Student: The target is an isochorismatase family protein from Bacteroidota.

Target sequence: MHKSVAPTGPEKVITKNNPNSFRETELMDYLKENNISNLVITGMMTDVCVAATTRAAMDLGFENTIISDAVTTRNRELHGKSLPANRVTETYLAGLNVLGGLYSKVESTEDFLK

Starting binder: DDVVVIAAAGNGLVLIPDDVDDDDGRRRLRVRIINDNGKLVVLTVPPNVAVIFDAPNVDDDRRRRVVASPDDERKFVVVVAKAKQ

In silico complex, binder last:
Amino acid sequence: MHKSVAPTGPEKVITKNNPNSFRETELMDYLKENNISNLVITGMMTDVCVAATTRAAMDLGFENTIISDAVTTRNRELHGKSLPANRVTETYLAGLNVLGGLYSKVESTEDFLK
Amino acid sequence: DDVVVIAAAGNGLVLIPDDVDDDDGRRRLRVRIINDNGKLVVLTVPPNVAVIFDAPNVDDDRRRRVVASPDDERKFVVVVAKAKQ
Repeated sequence: MHKSVAPTGPEKVITKNNPNSFRETELMDYLKENNISNLVITGMMTDVCVAATTRAAMDLGFENTIISDAVTTRNRELHGKSLPANRVTETYLAGLNVLGGLYSKVESTEDFLK
Repeated sequence: DDVVVIAAAGNGLVLIPDDVDDDDGRRRLRVRIINDNGKLVVLTVPPNVAVIFDAPNVDDDRRRRVVASPDDERKFVVVVAKAKQ
């Protein structure tokens, strides 16, 4: 990894080959090494990497909160139907929040910071 | 000023996280993200919480995959941050 992509602060940058950030990466080892059990999840794409990582994290024993205004995706198309990105995000976040938030809580930045 | 731009796939910007004290003097991690609307999102979390910024290195429209790297395959990235100590 070149220096330009290796931050020097409290952040760690992990290259991955799969939407699931845990699959075949050092992420789990890093989180365990640092005694982390709670994750705040942001990023993109809501329906791809965010969803995959969130579900894997719950399966691995982490408690998750997705920040709803810090995730995004793109317009999707399936069987000729166009699905706007905002509807894709709303739908996936609702699905990730079912079962009493088993996979994740979902909170806006505003509500999270209260 | 210690801002480092970490761009994954060009659709998000994570400004360098830093340790800060909240109004009660408790150590927090501050993470600043420019979201899809170009708005600054600022999160603070206690030291036992990690913030995940998940992002692909490539355009999500994989039908025209352009993965360019002279030394390795351009891949997805995840930025994970936590407060020090």

Tutor: All structures and binding outcomes here are computed predictions, not laboratory measurements.

Student: What does E to D at position 73 of the binder do?

Tutor: E73 sits in a loop with no steady target contact. Predicted affinity is about the same. D73 forms a salt bridge with target R74, to no evident benefit, so the starting design remains the baseline.

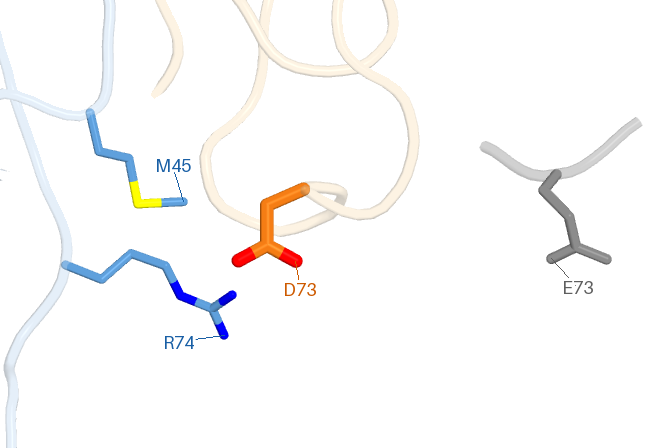
E to D at position 73 near target M45 and R74, with the old binder overlaid on the new pose, the old side chain gray, the new one orange and target residues blue. Throughout, dashed lines are the polar contacts of just the one model drawn; some don't hold up in repeat predictions, and the text doesn't count them.

Student: And V to Y at position 66?

Tutor: V66, on strand 6, has no lasting contact with the target. The mutation is computed to be favorable and enters the baseline. Y66 hydrogen-bonds to target E11 and rests against E11 and V13. The longer side chain probably spans a gap that valine cannot.

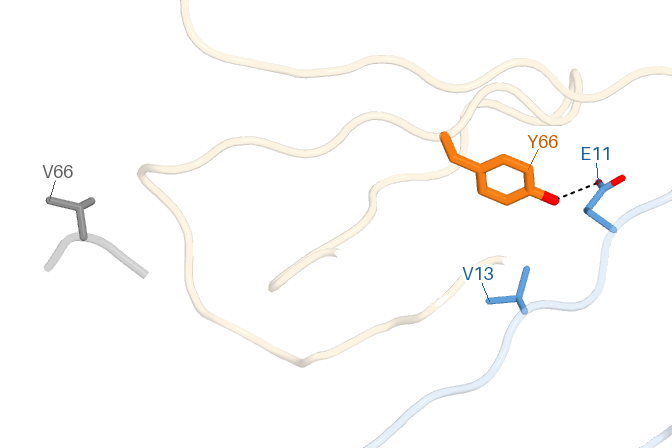
V to Y at position 66 beside target E11 and V13, with the old binder overlaid on the new pose.

Student: What about V to L at position 80?

Tutor: V80, on strand 7, pairs its backbone with target K12 and nestles against K12, L27 and Y30. Predicted affinity is lower, so valine stays. Leucine keeps the backbone bond and touches target L27 and Y30, but loses the packing against K12. Its shape may suit this site less well.

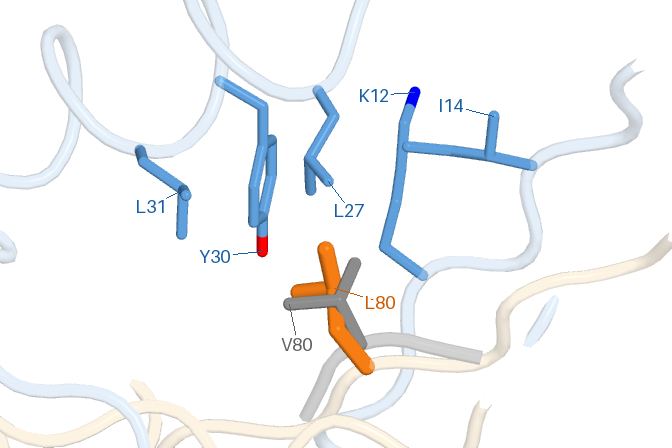
V to L at position 80 among target K12, I14, L27, Y30 and L31.

Student: Suppose we combine F to P at position 76 with K to V at position 82?

Tutor: Both are loop residues. F76 touches target K16, N18, P19 and C49, while K82 hydrogen-bonds to target N34. Predicted affinity is much higher, and this mutant becomes the baseline.

The two positions keep their backbone bonds to target K16 and P10. P76 touches only K16, and V82 lies against target Y30, N34 and I36. Binder N48 also gains hydrogen bonds to target S37 and N38. Proline may stiffen the loop, and valine may suit its largely nonpolar neighbors, but neither can be credited alone.

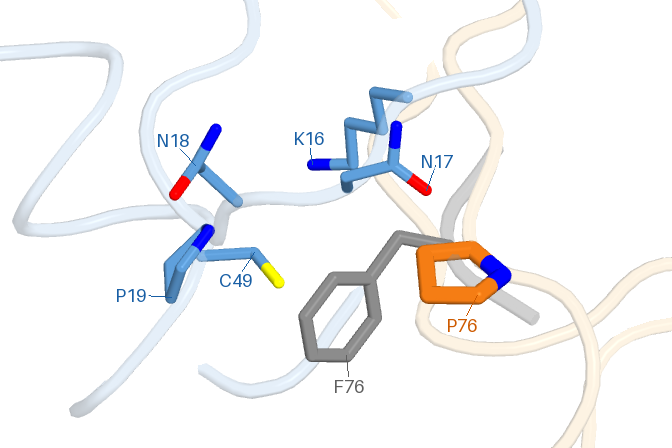
F to P at position 76 near target K16, N17, N18, P19 and C49.

Student: How does V to I at both positions 49 and 51 fare?

Tutor: On strand 5, V49 contacts target N38 and V40, while V51 only grazes V40. The pair is computed to be unfavorable and is dropped. The isoleucines make the same contacts, but binder N48 loses its bonds to target S37 and N38. Perhaps the added bulk shifts the neighboring loop.

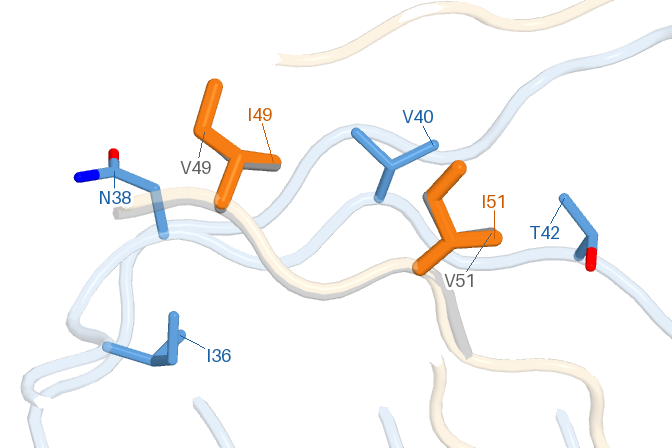
V to I at positions 49 and 51 alongside target I36, N38, V40 and T42.

Student: What about D to M at position 18 with A to V at position 50?

Tutor: Loop residue D18 brushes target P10. A50, on strand 5, touches target I36 and pairs its backbone with N38 and V40. Predicted affinity is far lower, and the baseline stands. The mutant cannot be placed reliably on the target, so its contacts are unknown. Valine might crowd the paired strands, though methionine could also be responsible.

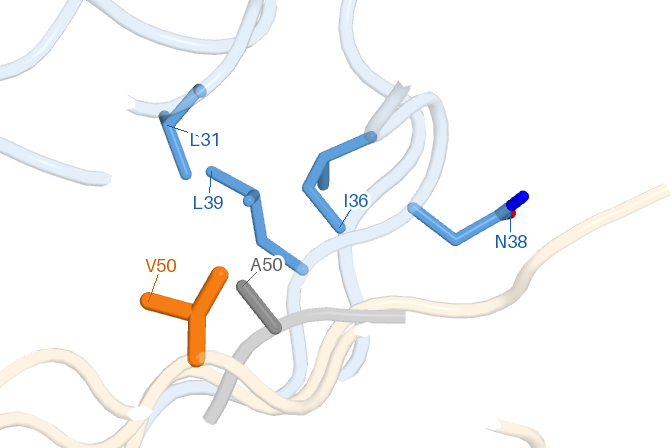
A to V at position 50, with the mutant overlaid on the earlier pose near target L31, I36, N38 and L39.

Student: And P to I at position 17 with D to A at position 36?

Tutor: P17, on strand 1, lies against target P10 and E11, and loop residue D36 hydrogen-bonds to target T72. This mutant has higher predicted affinity, so both mutations join the baseline. I17 keeps the same partners, and A36 still touches T72 without the hydrogen bond. The contacts don't explain the gain, although isoleucine generally suits a strand better than proline.

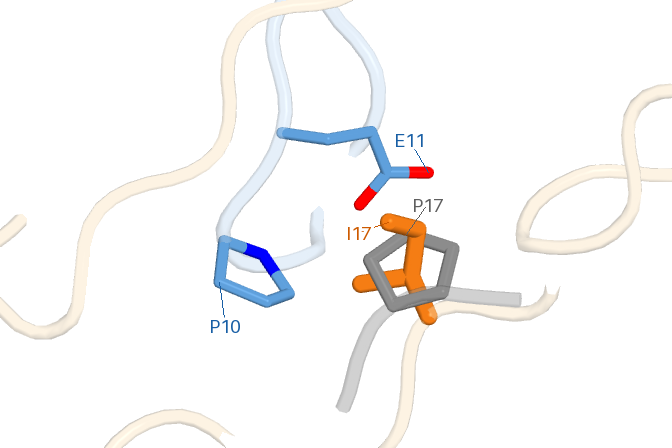
P to I at position 17 beside target P10 and E11.

Student: From there, what do I to V at position 17 and V to K at position 79 do?

Tutor: I17 contacts target P10 and E11, and V79, on strand 7, contacts target E11 and V13. The combination is computed to be strongly unfavorable and is not kept. V17 retains only E11 and K79 only V13, while binder L29 loses target P10. The hold on this stretch seems to loosen, but either mutation could be the cause.

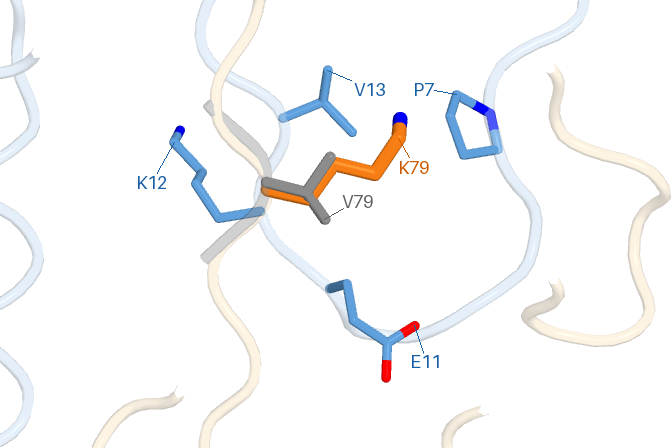
V to K at position 79 near target P7, E11, K12 and V13.

Student: What if I to V at position 17 comes with E to D at position 73?

Tutor: In this baseline, I17 touches target P10 and E11, while E73 now touches target M45 and forms a salt bridge with R74. Predicted affinity is essentially unchanged, and the baseline stays. V17 keeps both partners, and D73 has no steady contact, suggesting that the salt bridge contributes little.

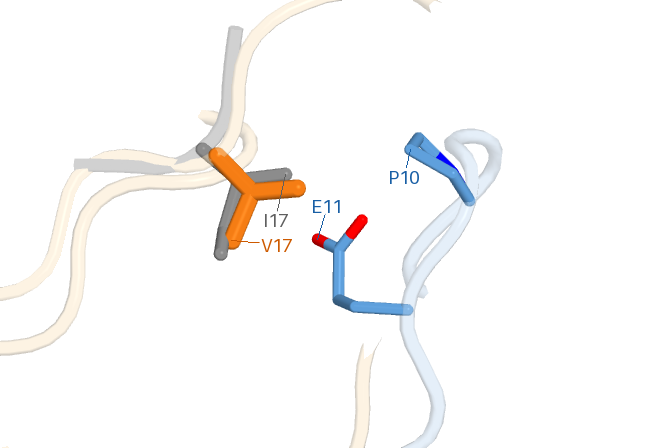
I to V at position 17 beside target P10 and E11.

Student: And V to K at position 79 alone?

Tutor: V79 rests against target E11 and V13. Predicted affinity is much lower, so valine stays. K79 keeps V13 but loses E11, despite their opposite charges. Binder Y66 also loses its packing against E11, and binder N48 its backbone bonds to target S37 and N38. A compact, strand-favoring side chain probably fits better than a long, charged one. This mutation could account for the earlier loss when it was paired with V17.

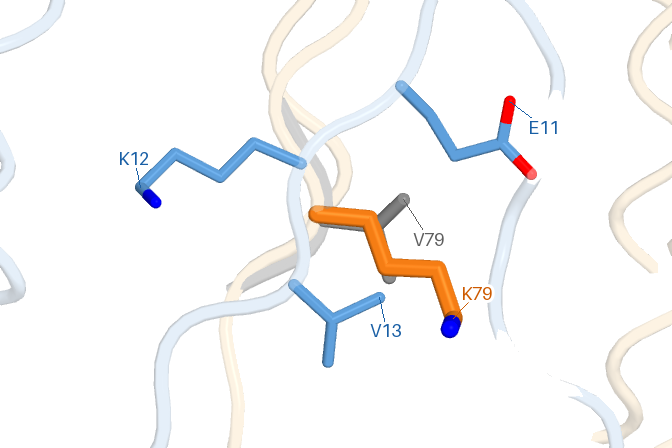
V to K at position 79 facing target E11, K12 and V13.

Student: What happens with P to K at position 76?

Tutor: P76 touches target K16 and shares a backbone hydrogen bond with it. Lysine is computed to be unfavorable, so proline remains. K76 keeps both interactions, though binder V77 loses contact with target T15. Proline's rigidity may help, or lysine may be unwelcome beside the positive K16.

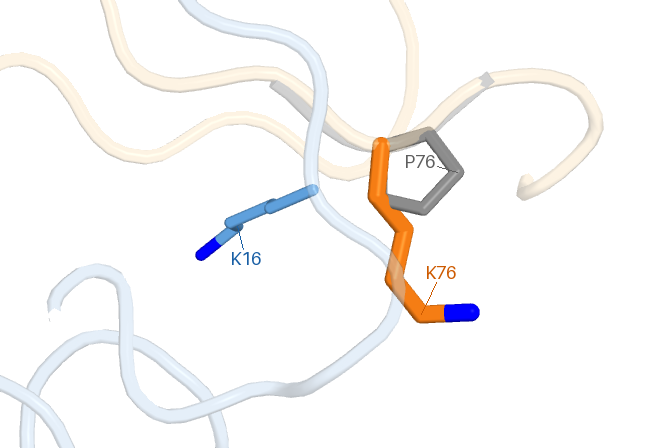
P to K at position 76 beside target K16.

Student: How about V to S at position 78 with V to K at position 79?

Tutor: On strand 7, V78 pairs its backbone with target I14 and touches I14 and S21, while V79 meets target E11 and V13. Predicted affinity is far lower, and the mutant is set aside. S78 keeps the backbone bond and hydrogen-bonds to S21, but loses valine's packing. K79 only skims target K12 and V13. The new polar bond apparently cannot make up for the lost packing, though K79 is costly even alone.

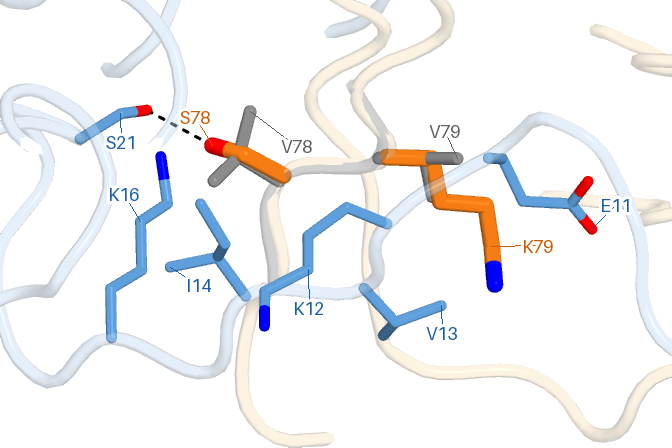
V to S at position 78 and V to K at position 79 along target E11 to I14, K16 and S21.

Student: And V to K at position 79 with A to I at position 81?

Tutor: V79 touches target E11 and V13, and A81, on the same strand, also touches E11. This pair is computed to be highly unfavorable, leaving the baseline as it is. K79 holds only V13, and I81 makes just glancing contact with target P10 and E11. Isoleucine does not compensate for the lysine, and its own effect is unclear.

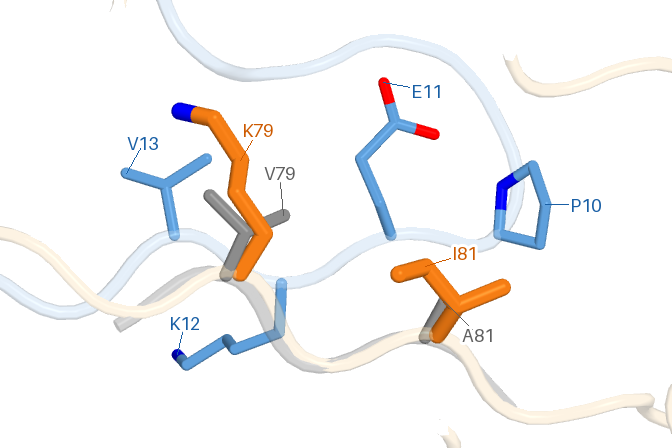
V to K at position 79 and A to I at position 81 along target P10 to V13.

Student: What do T to I at position 44 and F to L at position 53 do?

Tutor: T44, on strand 4, hardly reaches target F112 and L113. F53, on strand 5, lies over target T42 and G43. With much lower predicted affinity, the mutant is dropped. I44 stays marginal, L53 only brushes T42 and G43, and binder I52 loses target L39. A flat ring may cover the surface at glycine better than leucine does, but the mutations are not tested separately.

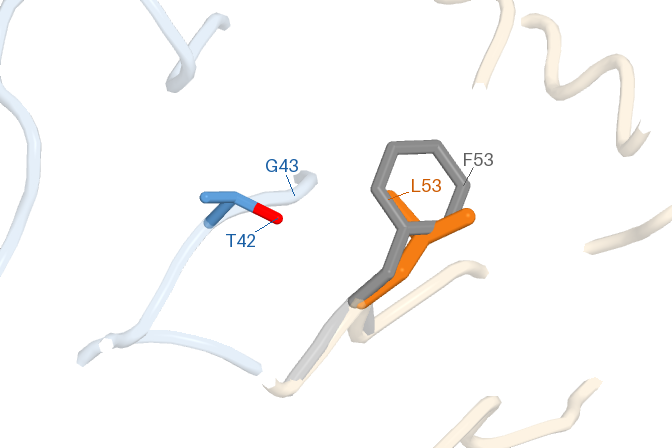
F to L at position 53 beside target T42 and G43.

Student: What does E to D at position 73 do alone on the present baseline?

Tutor: E73 contacts target M45 and makes the salt bridge with R74. The mutation is computed to be roughly neutral and is not adopted. D73 loses both contacts. Gaining this bridge in the starting design also makes little difference, perhaps because water competes well for these charges.

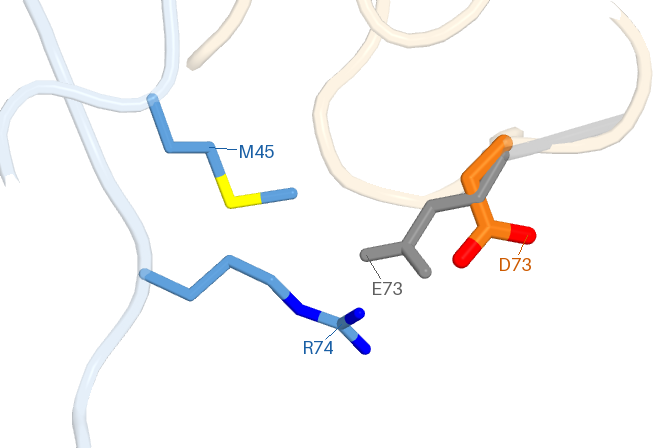
E to D at position 73 near target M45 and R74.

Student: What about V to P at position 77 with V to S at position 78?

Tutor: On strand 7, V77 touches target V13 and T15, while V78 touches target S21 and pairs with I14. Predicted affinity is far lower, so both valines stay. P77 now bonds to the backbone of target K16, S78 makes only faint contacts, and binder V79 takes over the pairing with I14. The strand appears to slip by a residue, possibly because proline lacks a backbone NH and serine offers little packing.

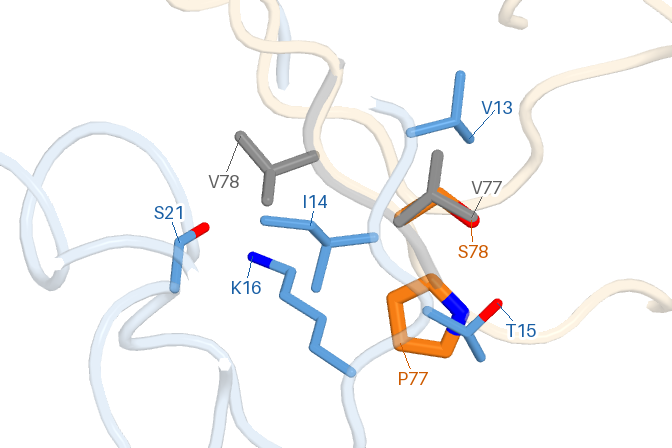
V to P at position 77 and V to S at position 78 along target V13 to K16 and S21.

Student: And V to S at position 78 by itself?

Tutor: V78 has its backbone bond to target I14 and its side chain against I14 and S21. Serine alone is computed to be strongly unfavorable and is rejected. S78 loses that bond and merely grazes target V13 to K16. Every mutant carrying this serine loses valine's packing, which suggests that the nonpolar side chain helps seat the strand.

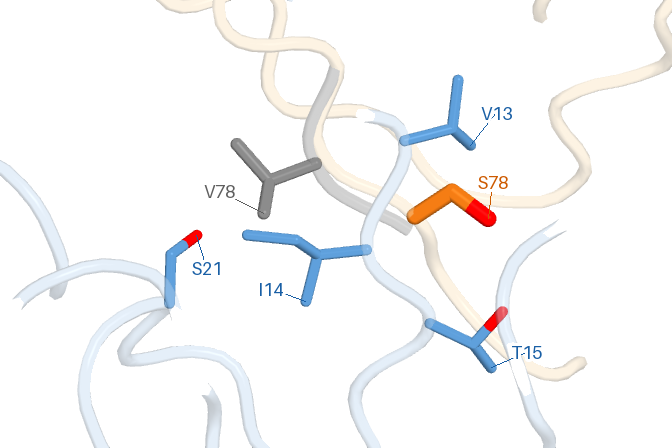
V to S at position 78 near target V13, I14, T15 and S21.

Student: How does V to Q at position 51 fare?

Tutor: V51, on strand 5, makes only light contact with target V40 and T42. Predicted affinity is much lower, and valine is retained. No dependable bound arrangement emerges, so contacts cannot explain the loss. Valine may support the binder's fold or the shape of this strand, whose residues 50 and 52 pair with the target.

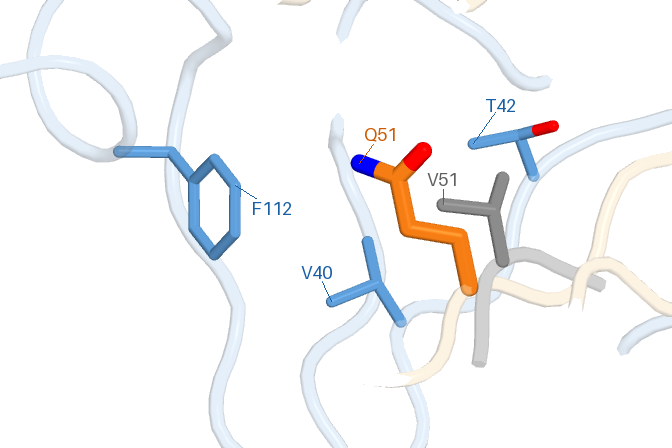
V to Q at position 51, with the mutant overlaid on the earlier pose near target V40, T42 and F112.

Student: Which design comes out best overall?

Tutor: The one carrying P to I at position 17, D to A at position 36, V to Y at position 66, F to P at position 76 and K to V at position 82. Its predicted affinity is far higher than the starting design's, and its interface is modelled with confidence.

Final binder: DDVVVIAAAGNGLVLIIDDVDDDDGRRRLRVRIINANGKLVVLTVPPNVAVIFDAPNVDDDRRRRYVASPDDERKPVVVVAVAKQ

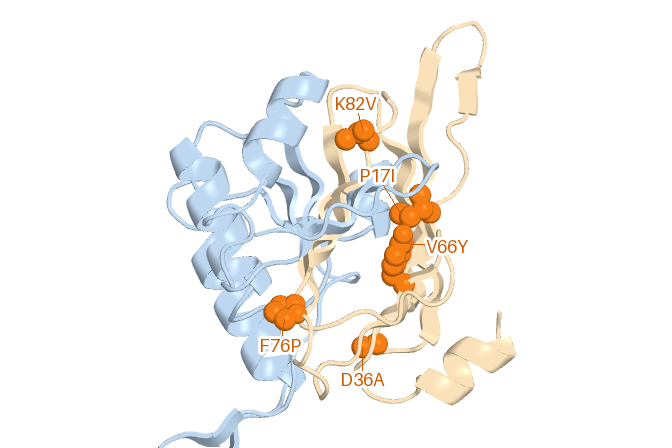
The final complex, with the target pale blue, the binder pale orange and side chains that differ from the start as orange spheres.

Student: So what does this target want from a binder?

Tutor: The predictions favor backbone pairing along two stretches: binder 48 to 54 with target S37 to M44, and binder 76 to 82 with target P10 to K16. In the first, they favor keeping V49, a small A50, V51 and an aromatic F53, although only position 51 is changed alone. Binder I52 adds nonpolar packing and D54 a salt bridge to target K16, but neither is varied.

In the second, they favor compact valines at 78, 79 and 80 and proline at 76, with valine at 82 as part of a favorable pair. Nearby, binder Y66 reaches target E11 and V13. Binder I17 and A36 are favored together, while position 73 accepts either acidic residue.

They disfavor lysine at 76 or 79, serine at 78, glutamine at 51 and leucine at 80. More broadly, they argue against adding bulk or polarity to the paired strands, even where a side chain scarcely meets the target.